# Shaping a minibinder for an AraC effector-binding domain

A phenylalanine projects from a target helix, one turn from a tryptophan, at the heart of this binding site. The target is an AraC effector-binding domain-containing protein from Paenibacillus albidus, and the binder has 88 residues.

Target sequence: MNTEIVHKGEFTLCGISTRTTNAEEMSGKGRLSQLWQDYFSSSLASRVADPSSQLIYALYTDYESDASGAYTVIVGQDVAAEEVNPADGYQYAKVPEGKYMVFTVPAGPVYEKVAQTWGEIWAYFQNAAEVRTYIGDYECYDSRNADPAEIKIYIGIQ

Starting binder: QYKRTSFSIPLNDKRSKEFELPVTKEEAEELEKLIEKLEELGEGNEAKKARLRFLIFLFMQFLVETGASGEKIIEVLQKLLENAEKNQ

The predicted pose of the binder on its target:
């Protein structure tokens, strides 16, 4: 498993959201597939053609507890603080400043490999010295190169 | 009426990704047309073309891997094209 630890500054995310649990997602009654379909149908997805919106984020936040409880997922792009306009109907959130452990998603079928990488993250943290914060974790999809696609998962740690 | 059909999505000048899904002949023709129109939005701008190719690739990955029908893929792709045209 390929990891590193980095410090990231706070940024503002503009996206669309849903609330779910891991139990729902594993049962085949999950909401994340629909969330991504809704994202691609939205005007947010089309902004990827704009050079200022090259990264797609999926933020996991508002954890009820740890990984076993409910959480919110927001899919979208970063925006400057002065661009925040809640009247536009999008969800806005601040991605926390802090220390993150970074997991690189291996090449292959994207949905499958991202899910597999989350499974490896959960296994890693069962006995890790690092302690998850559960204040915000995110996937970053780098649109600058489709071959290979560069996808990383950032896990907030103490 | 439904036939498993391959769709080639360019990743760059040298490589493409193949996607297979069951579609009618009409759906296959519409999918190819919509993908071509999206790529045409990047004509004359290699960076924009690369970003549009990435968007199409990611969209296809998520929808095909999650078992979306050809009809659903066409619906989402139509909306993506409409929104991308408005941003020109």
């Amino acid at each position: 498993m390929n990891t590193e630890i980095v410090h990231k500054g706070e940024f503002t995310l503009c996206g669309i959201s849903t609330r779910t649990t891991n139990a729902e997602e594993m049962s085949g009654k999950g909401r994340l597939s629909q969330l991504w379909q809704d994202y691609f149908s939205s005007s947010l997805a089309s902004r990827v053609a704009d050079p200022s919106s090259q990264l797609i984020y999926a933020l996991y936040t508002d954890y009820e507890s740890d990984a076993s409880g409910a959480y919110t997922v927001i899919v979208g792009q970063d925006v400057a603080a002065e661009e925040v306009n809640p009247a536009d109907g999008y969800q806005y959130a601040k991605v926390p400043e802090g220390k993150y452990m970074v997991f690189t998603v291996p090449a292959g079928p994207v949905y499958e490999k991202v899910a597999q990488t989350w499974g490896e993250i959960w296994a890693y943290f069962q006995n890790a010295a690092e302690v998850r914060t559960y204040i915000g974790d995110y996937e970053c999809y780098d649109s600058r190169n489709a071959d290979p696609a560069e996808i990383k998962i950032y896990i907030g740690i103490q | 009426q439904y036939k498993r059909t391959s769709f080639s999505i360019p990743l760059n000048d040298k490589r493409s990704k193949e996607f297979e899904l069951p579609v009618t002949k009409e759906e296959a023709e519409e999918l190819e047309k919509l993908i071509e129109k999206l790529e045409e939005l990047g004509e004359g701008n290699e960076a924009k073309k690369a970003r549009l190719r990435f968007l199409i690739f990611l969209f296809m990955q998520f929808l095909v891997e999650t078992g979306a029908s050809g009809e659903k893929i066409i619906e989402v792709l139509q909306k993506l094209l409409e929104n991308a045209e408005k941003n020109q």

All structures here are models, and every verdict on binding is computed from them rather than measured. Each mutant is made from and compared with the working design, the best so far. Substituted residues are always the binder's, and the partners they touch are the target's.

## 1. What follows from Leu11 to Thr, Arg51 to Gln, Thr66 to Asp and Leu80 to Phe?

Arg51, on binder helix 2, hydrogen-bonds to the backbone of target Val48 and Ala49. Leu11 touches Ala146 and Asp147, Thr66 bonds to Ser33, and Leu80 meets Ala45 and Ser46.

Predicted affinity falls sharply. Gln51 lacks the backbone bonds, and binder Arg15 loses its salt bridge to target Asp147. Either loss could matter.

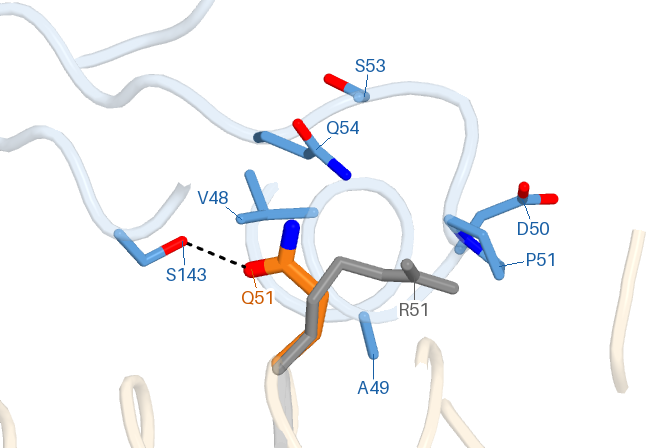
Arg51 to Gln near target Val48 and Ala49, with the old side chain gray, the new one orange and target residues blue. Dashes in these pictures mark polar contacts in a single prediction; the discussion ignores those that don't recur across predictions.

## 2. How do Arg51 to Gly, Gln61 to Met, Leu80 to Met and Ala84 to Lys fare?

Besides its bonds, Arg51 rests against target Pro51. Gln61 bonds to the Val110 backbone, Leu80 covers Ala45 and Ser46, and Ala84 grazes Ser46.

The mutant is predicted to bind much worse. Lys84 gains a bond to Ser46, but that probably cannot repay the bonds lost at 51 and 61 and the thinner packing at 80.

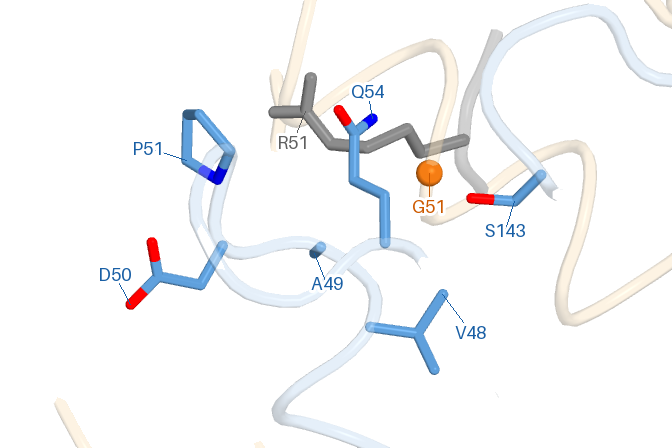
Arg51 to Gly beside target Val48, Ala49 and Pro51.

## 3. What about Leu11 to Phe, Leu52 to Trp, Phe62 to Leu and Leu80 to Arg?

Phe62 sits among target Trp36, Phe40, Val110, Tyr111 and Tyr141. Leu11 touches Ala146 and Asp147, Leu52 meets Ala49, and Leu80 meets Ala45 and Ser46.

Predicted affinity drops steeply. The binder shifts, Trp52 and Arg80 move onto Phe40, and Leu62 leaves it. The added bulk may displace the helices, costing binder Arg51 its backbone bonds.

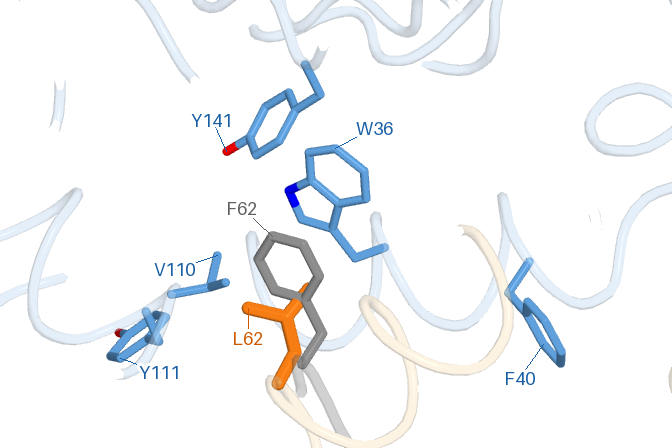
Phe62 to Leu among target Trp36, Phe40 and Tyr111.

## 4. Where do Arg51 to Thr, Phe54 to Ser, Phe59 to Val and Lys72 to His lead?

Arg51 holds the target's Val48 loop, Phe54 lies along Tyr141 to Ser143 and Ala146, Phe59 covers Phe40, and Lys72 brushes Gln37.

This mutant is predicted to bind worse. His72 bonds to Gln37, but Thr51 only packs against Val48 and Ser54 keeps just Ser143. Shorter side chains likely leave this flank underfilled.

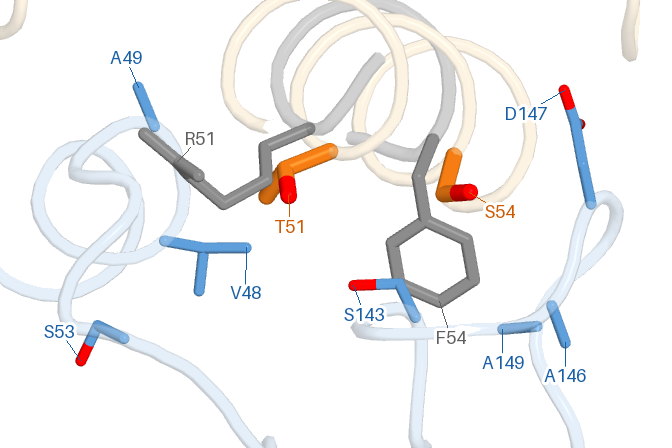
Arg51 to Thr and Phe54 to Ser near target Val48 and Ser143.

## 5. What happens with Arg51 to Lys and Phe57 to Tyr?

Arg51 bonds to the target backbone at Val48 and Ala49, while Phe57 leans on Val110.

Predicted affinity falls. Tyr57 stays on Val110, but Lys51 bonds to the Ser53 backbone instead. Positive charge alone seems insufficient, perhaps because arginine's broad tip can span neighboring carbonyls.

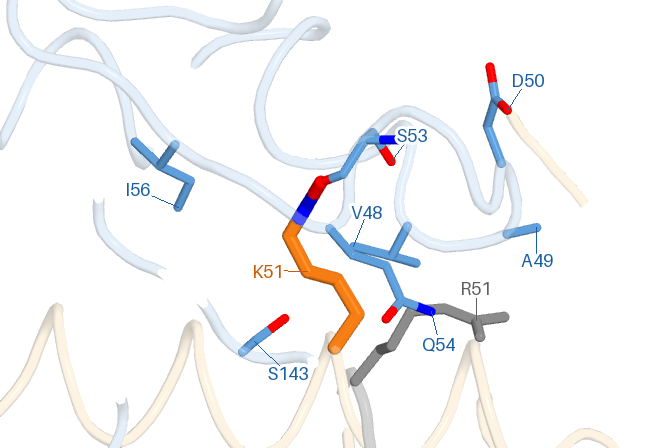
Arg51 to Lys near target Val48, Ala49 and Ser53.

## 6. How does the site take Leu11 to Ile and Thr66 to Ser?

Leu11, on binder strand 1, touches target Ala146 and Asp147. Thr66 bonds to Ser33 and meets Tyr111.

Predicted affinity is essentially unchanged, and the starting binder remains the working design. Both new residues make only glancing contact, suggesting that these edge positions contribute little.

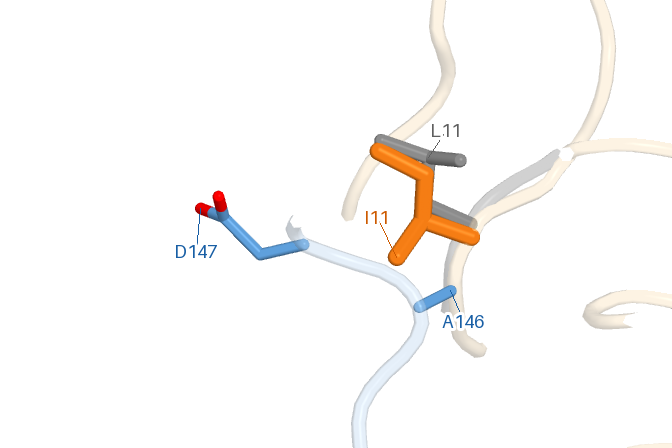
Leu11 to Ile beside target Ala146 and Asp147.

## 7. What comes of Phe54 to Tyr and Asn87 to Leu?

Phe54 lies against target Tyr141 and the following loop. Asn87, at the end of binder helix 3, bonds to Ser46.

The pair is predicted to bind worse. Tyr54 leaves Tyr141 and rests on Ser143 and Ala149, possibly to accommodate its hydroxyl. Leu87 reaches Ala49 and Asp50, but its side chain cannot hydrogen-bond.

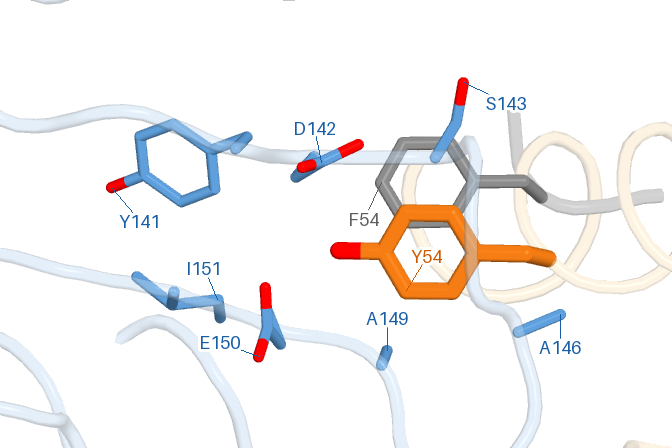
Phe54 to Tyr near target Tyr141, Ser143 and Ala149.

## 8. What do Phe57 to Met and Leu80 to Ile do?

Phe57 covers target Val110, and Leu80, on binder helix 3, covers Ala45 and Ser46.

Predicted affinity falls. Met57 finds no lasting partner and Ile80 only skims Phe40. Both are still hydrophobic, so shape is the likelier problem.

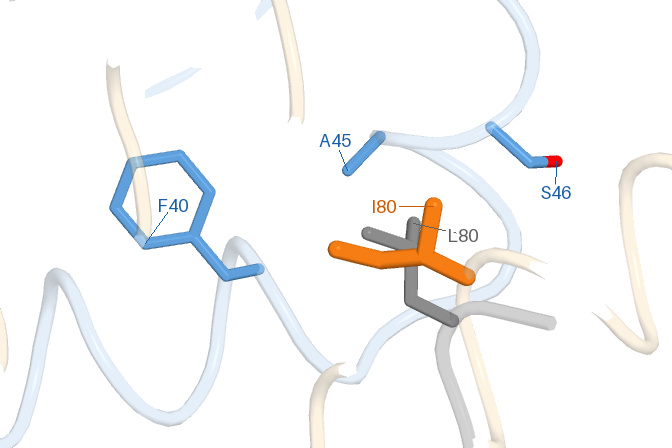
Leu80 to Ile near target Phe40, Ala45 and Ser46.

## 9. How about Phe57 to Tyr with Phe62 to Ile?

Phe57 touches target Val110, while Phe62 sits in the cluster around Trp36, Phe40 and Tyr111.

The mutant is predicted to bind better and becomes the working design. Tyr57 keeps Val110, and Ile62 keeps Trp36, Phe40 and Tyr111 while releasing Val110 and Tyr141. The contacts do not explain the gain, and neither substitution is tested alone.

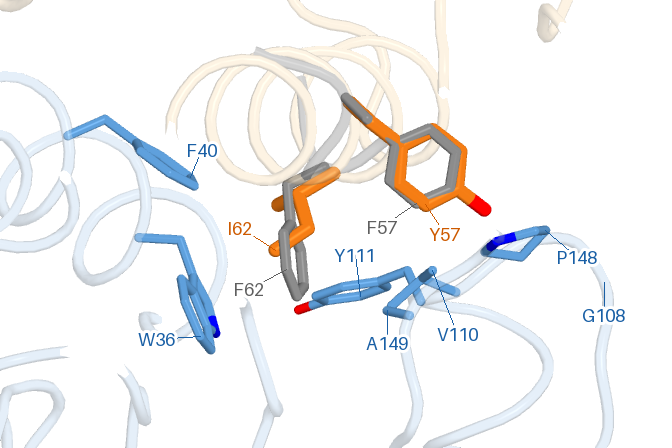
Phe62 to Ile and Phe57 to Tyr near target Trp36, Phe40, Val110 and Tyr111.

## 10. What results from Asn12 to Ser, Ala50 to Lys, Leu55 to Lys and Leu80 to Phe?

Leu55 nestles against target Phe40, Ala45 and Val48. Asn12 bonds to Asp147, Ala50 grazes Ser143, and Leu80 meets Ala45 and Ser46.

Predicted affinity rises, and all four substitutions enter the working design. Lys55 bonds to Tyr39, Gln77 and the Ala45 backbone while lying along Ser53 and Ile56. Lys50 bonds to the Ser143 backbone, Phe80 keeps the old partners, and Ser12 only brushes Asp147. The lysines plausibly help by reaching polar groups that their nonpolar predecessors could not satisfy.

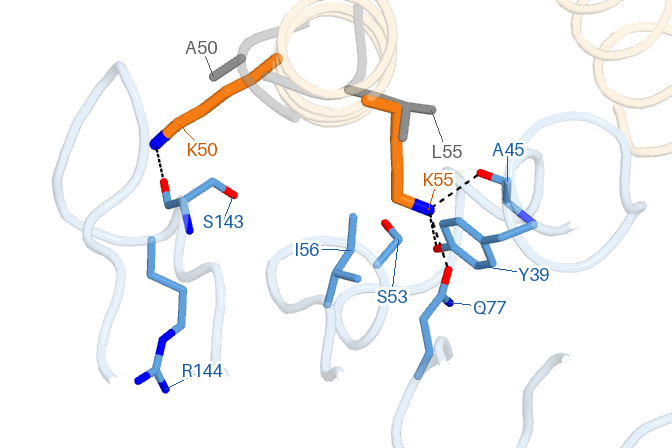
Leu55 to Lys and Ala50 to Lys with target Tyr39, Ala45, Gln77 and Ser143.

## 11. What is the effect of Arg15 to Tyr, Leu58 to Ile, Phe59 to Trp and Lys79 to Arg?

Arg15 forms a salt bridge with target Asp147. Leu58 meets Trp36, Phe40 and Tyr141, Phe59 covers Phe40, and Lys79 touches Ser41.

A large fall in predicted affinity follows. Tyr15 rests on Pro148 with no salt bridge, and Ile58 leaves Phe40. Trp59 spreads onto Ala45 and Ile56, apparently without making up the loss.

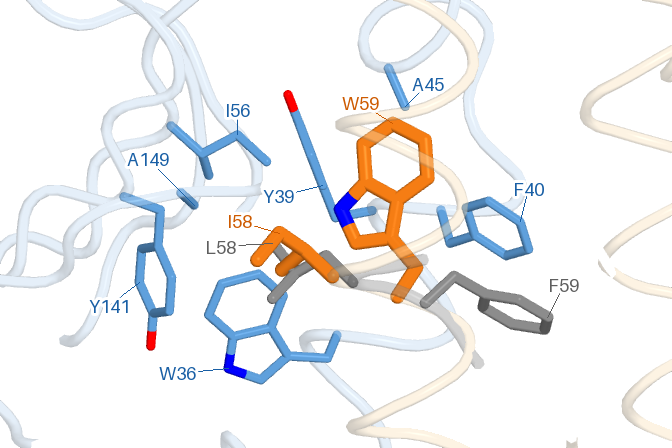
Leu58 to Ile and Phe59 to Trp near target Trp36, Phe40 and Ile56.

## 12. What happens with Phe59 to Ile, Glu65 to Phe, Phe80 to Leu and Asn83 to Gly?

Glu65 bonds to the backbone of target Val110, Tyr111 and Glu112, and Asn83 to that of Ser41 and Ser42. Phe59 covers Phe40, and Phe80 covers Ala45 and Ser46.

The mutant is predicted to bind far worse. Phe65 merely rests on Tyr111, and Gly83 loses its bonds. Glutamate probably suits this spot because it caps the exposed backbone NH groups at the start of a target helix.

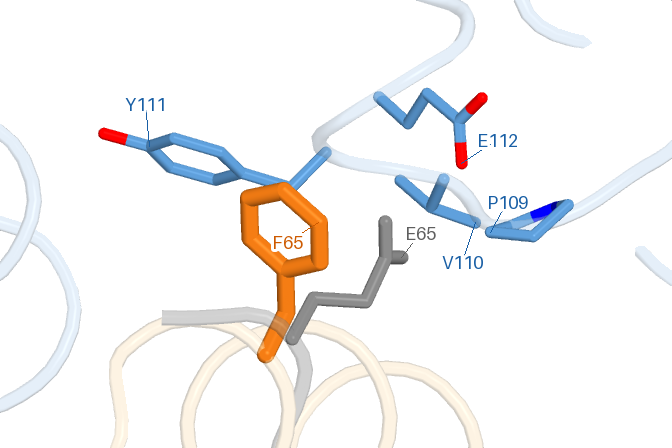
Glu65 to Phe beside target Pro109, Val110, Tyr111 and Glu112.

## 13. How do Arg51 to Gln and Val76 to Ala turn out?

Arg51 still bonds to the backbone of target Val48 and Ala49. Val76, on binder helix 3, touches Phe40.

Predicted affinity falls a long way. Gln51 bonds to Ser53 instead, Ala76 scarcely reaches Phe40, and binder Lys55 loses its bond to target Tyr39. The lost loop bonds are again a likely cause.

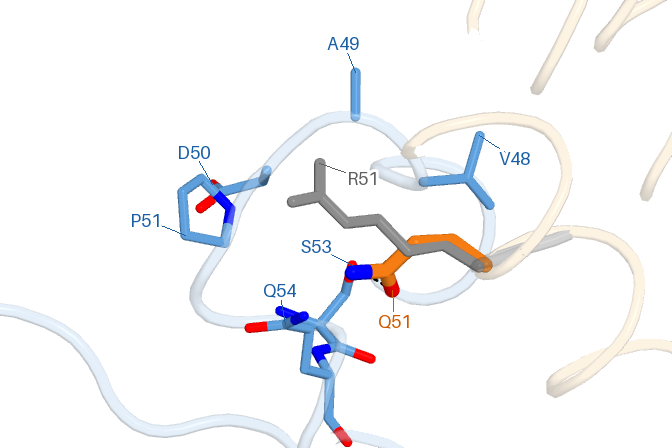
Arg51 to Gln near target Val48, Ala49 and Ser53.

## 14. What about Arg51 to Val, Leu52 to His, Lys55 to Gln and Glu65 to Asp?

Arg51 and Leu52 meet target Val48, Lys55 bonds to Tyr39, Gln77 and Ala45, and Glu65 caps the helix beginning at Val110.

This combination is predicted to bind much worse. Val51 makes no hydrogen bonds and His52 loses steady contact. Gln55 bonds only to Ala45 and Asp65 only to Tyr111, suggesting that reach matters along with polarity.

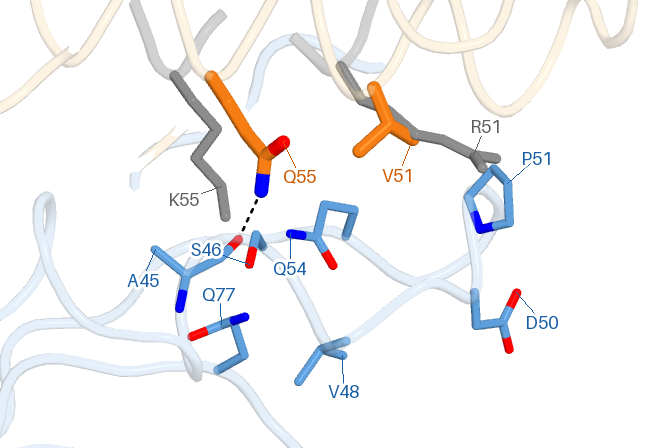
Lys55 to Gln and Arg51 to Val near target Ala45, Val48 and Gln77.

## 15. Where do Leu52 to Met and Leu63 to Tyr lead?

Leu52 touches target Val48, and Leu63 touches Gln37.

Predicted affinity falls. Both partners are kept, and Tyr63 adds a bond to the Gln37 backbone. However, binder Leu58 loses target Trp36 and binder Thr66 its bond to Ser33, so the larger ring may nudge helix 2.

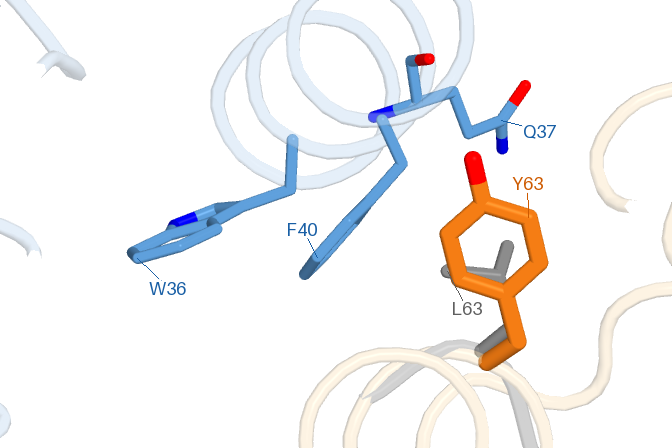
Leu63 to Tyr beside target Trp36, Gln37 and Phe40.

## 16. What do Leu58 to Trp and Glu65 to Ile bring?

Leu58 fits among target Trp36, Phe40 and Tyr141, and Glu65 bonds to the backbone from Val110 to Glu112.

Predicted affinity drops sharply. Trp58 trades Trp36 for Val110, binder Phe54 leaves target Tyr141, and Ile65 cannot cap the helix. Crowding and lost bonds may both contribute.

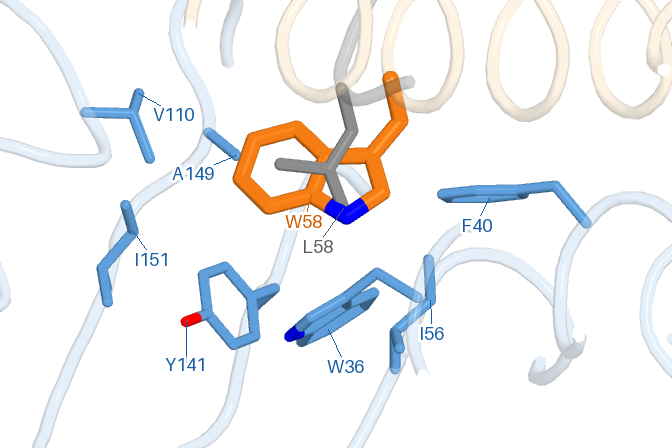
Leu58 to Trp among target Trp36, Phe40, Val110 and Tyr141.

## What the predictions favor

The best design is mutant 10, predicted to bind far better than the start. It carries Asn12 to Ser, Ala50 to Lys, Leu55 to Lys, Phe57 to Tyr, Phe62 to Ile and Leu80 to Phe.

Final binder: QYKRTSFSIPLSDKRSKEFELPVTKEEAEELEKLIEKLEELGEGNEAKKKRLRFKIYLFMQILVETGASGEKIIEVLQKFLENAEKNQ

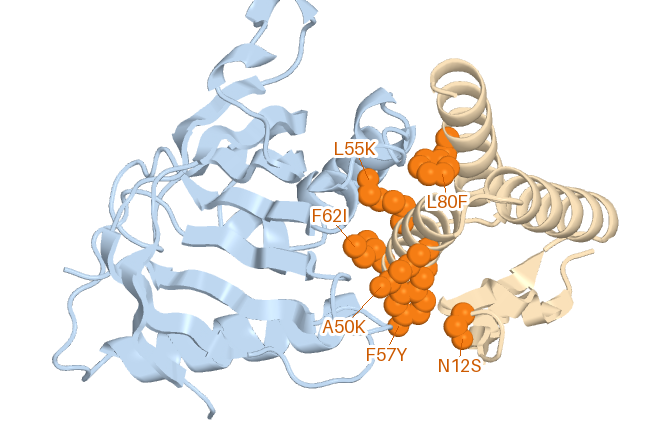
The final complex, with the target pale blue, the binder pale orange and side chains that differ from the start as orange spheres.

The predictions favor a hydrophobic center on binder helix 2: Phe54, Leu58, Phe59 and Ile62 against the target's Trp36, Phe40, Tyr111 and Tyr141, with an aromatic ring at 57 over Val110. From helix 3, Val76 adds cover on Phe40, and Phe80 on Ala45 and Ser46.

Around that center they favor polar side chains with enough reach. Binder Arg51 holds the backbone of target Val48 and Ala49, Glu65 caps the Val110 helix, and Lys55 reaches Tyr39 and Gln77. Binder Arg15 pairs with Asp147, while Lys50 and Asn83 add backbone bonds.

Because substitutions come in groups, individual roles remain inferences. The pattern argues against replacing Arg51, even with lysine, against shortening Lys55 or Glu65 or making position 65 nonpolar, and against larger rings at binder positions 54, 58, 59 and 63.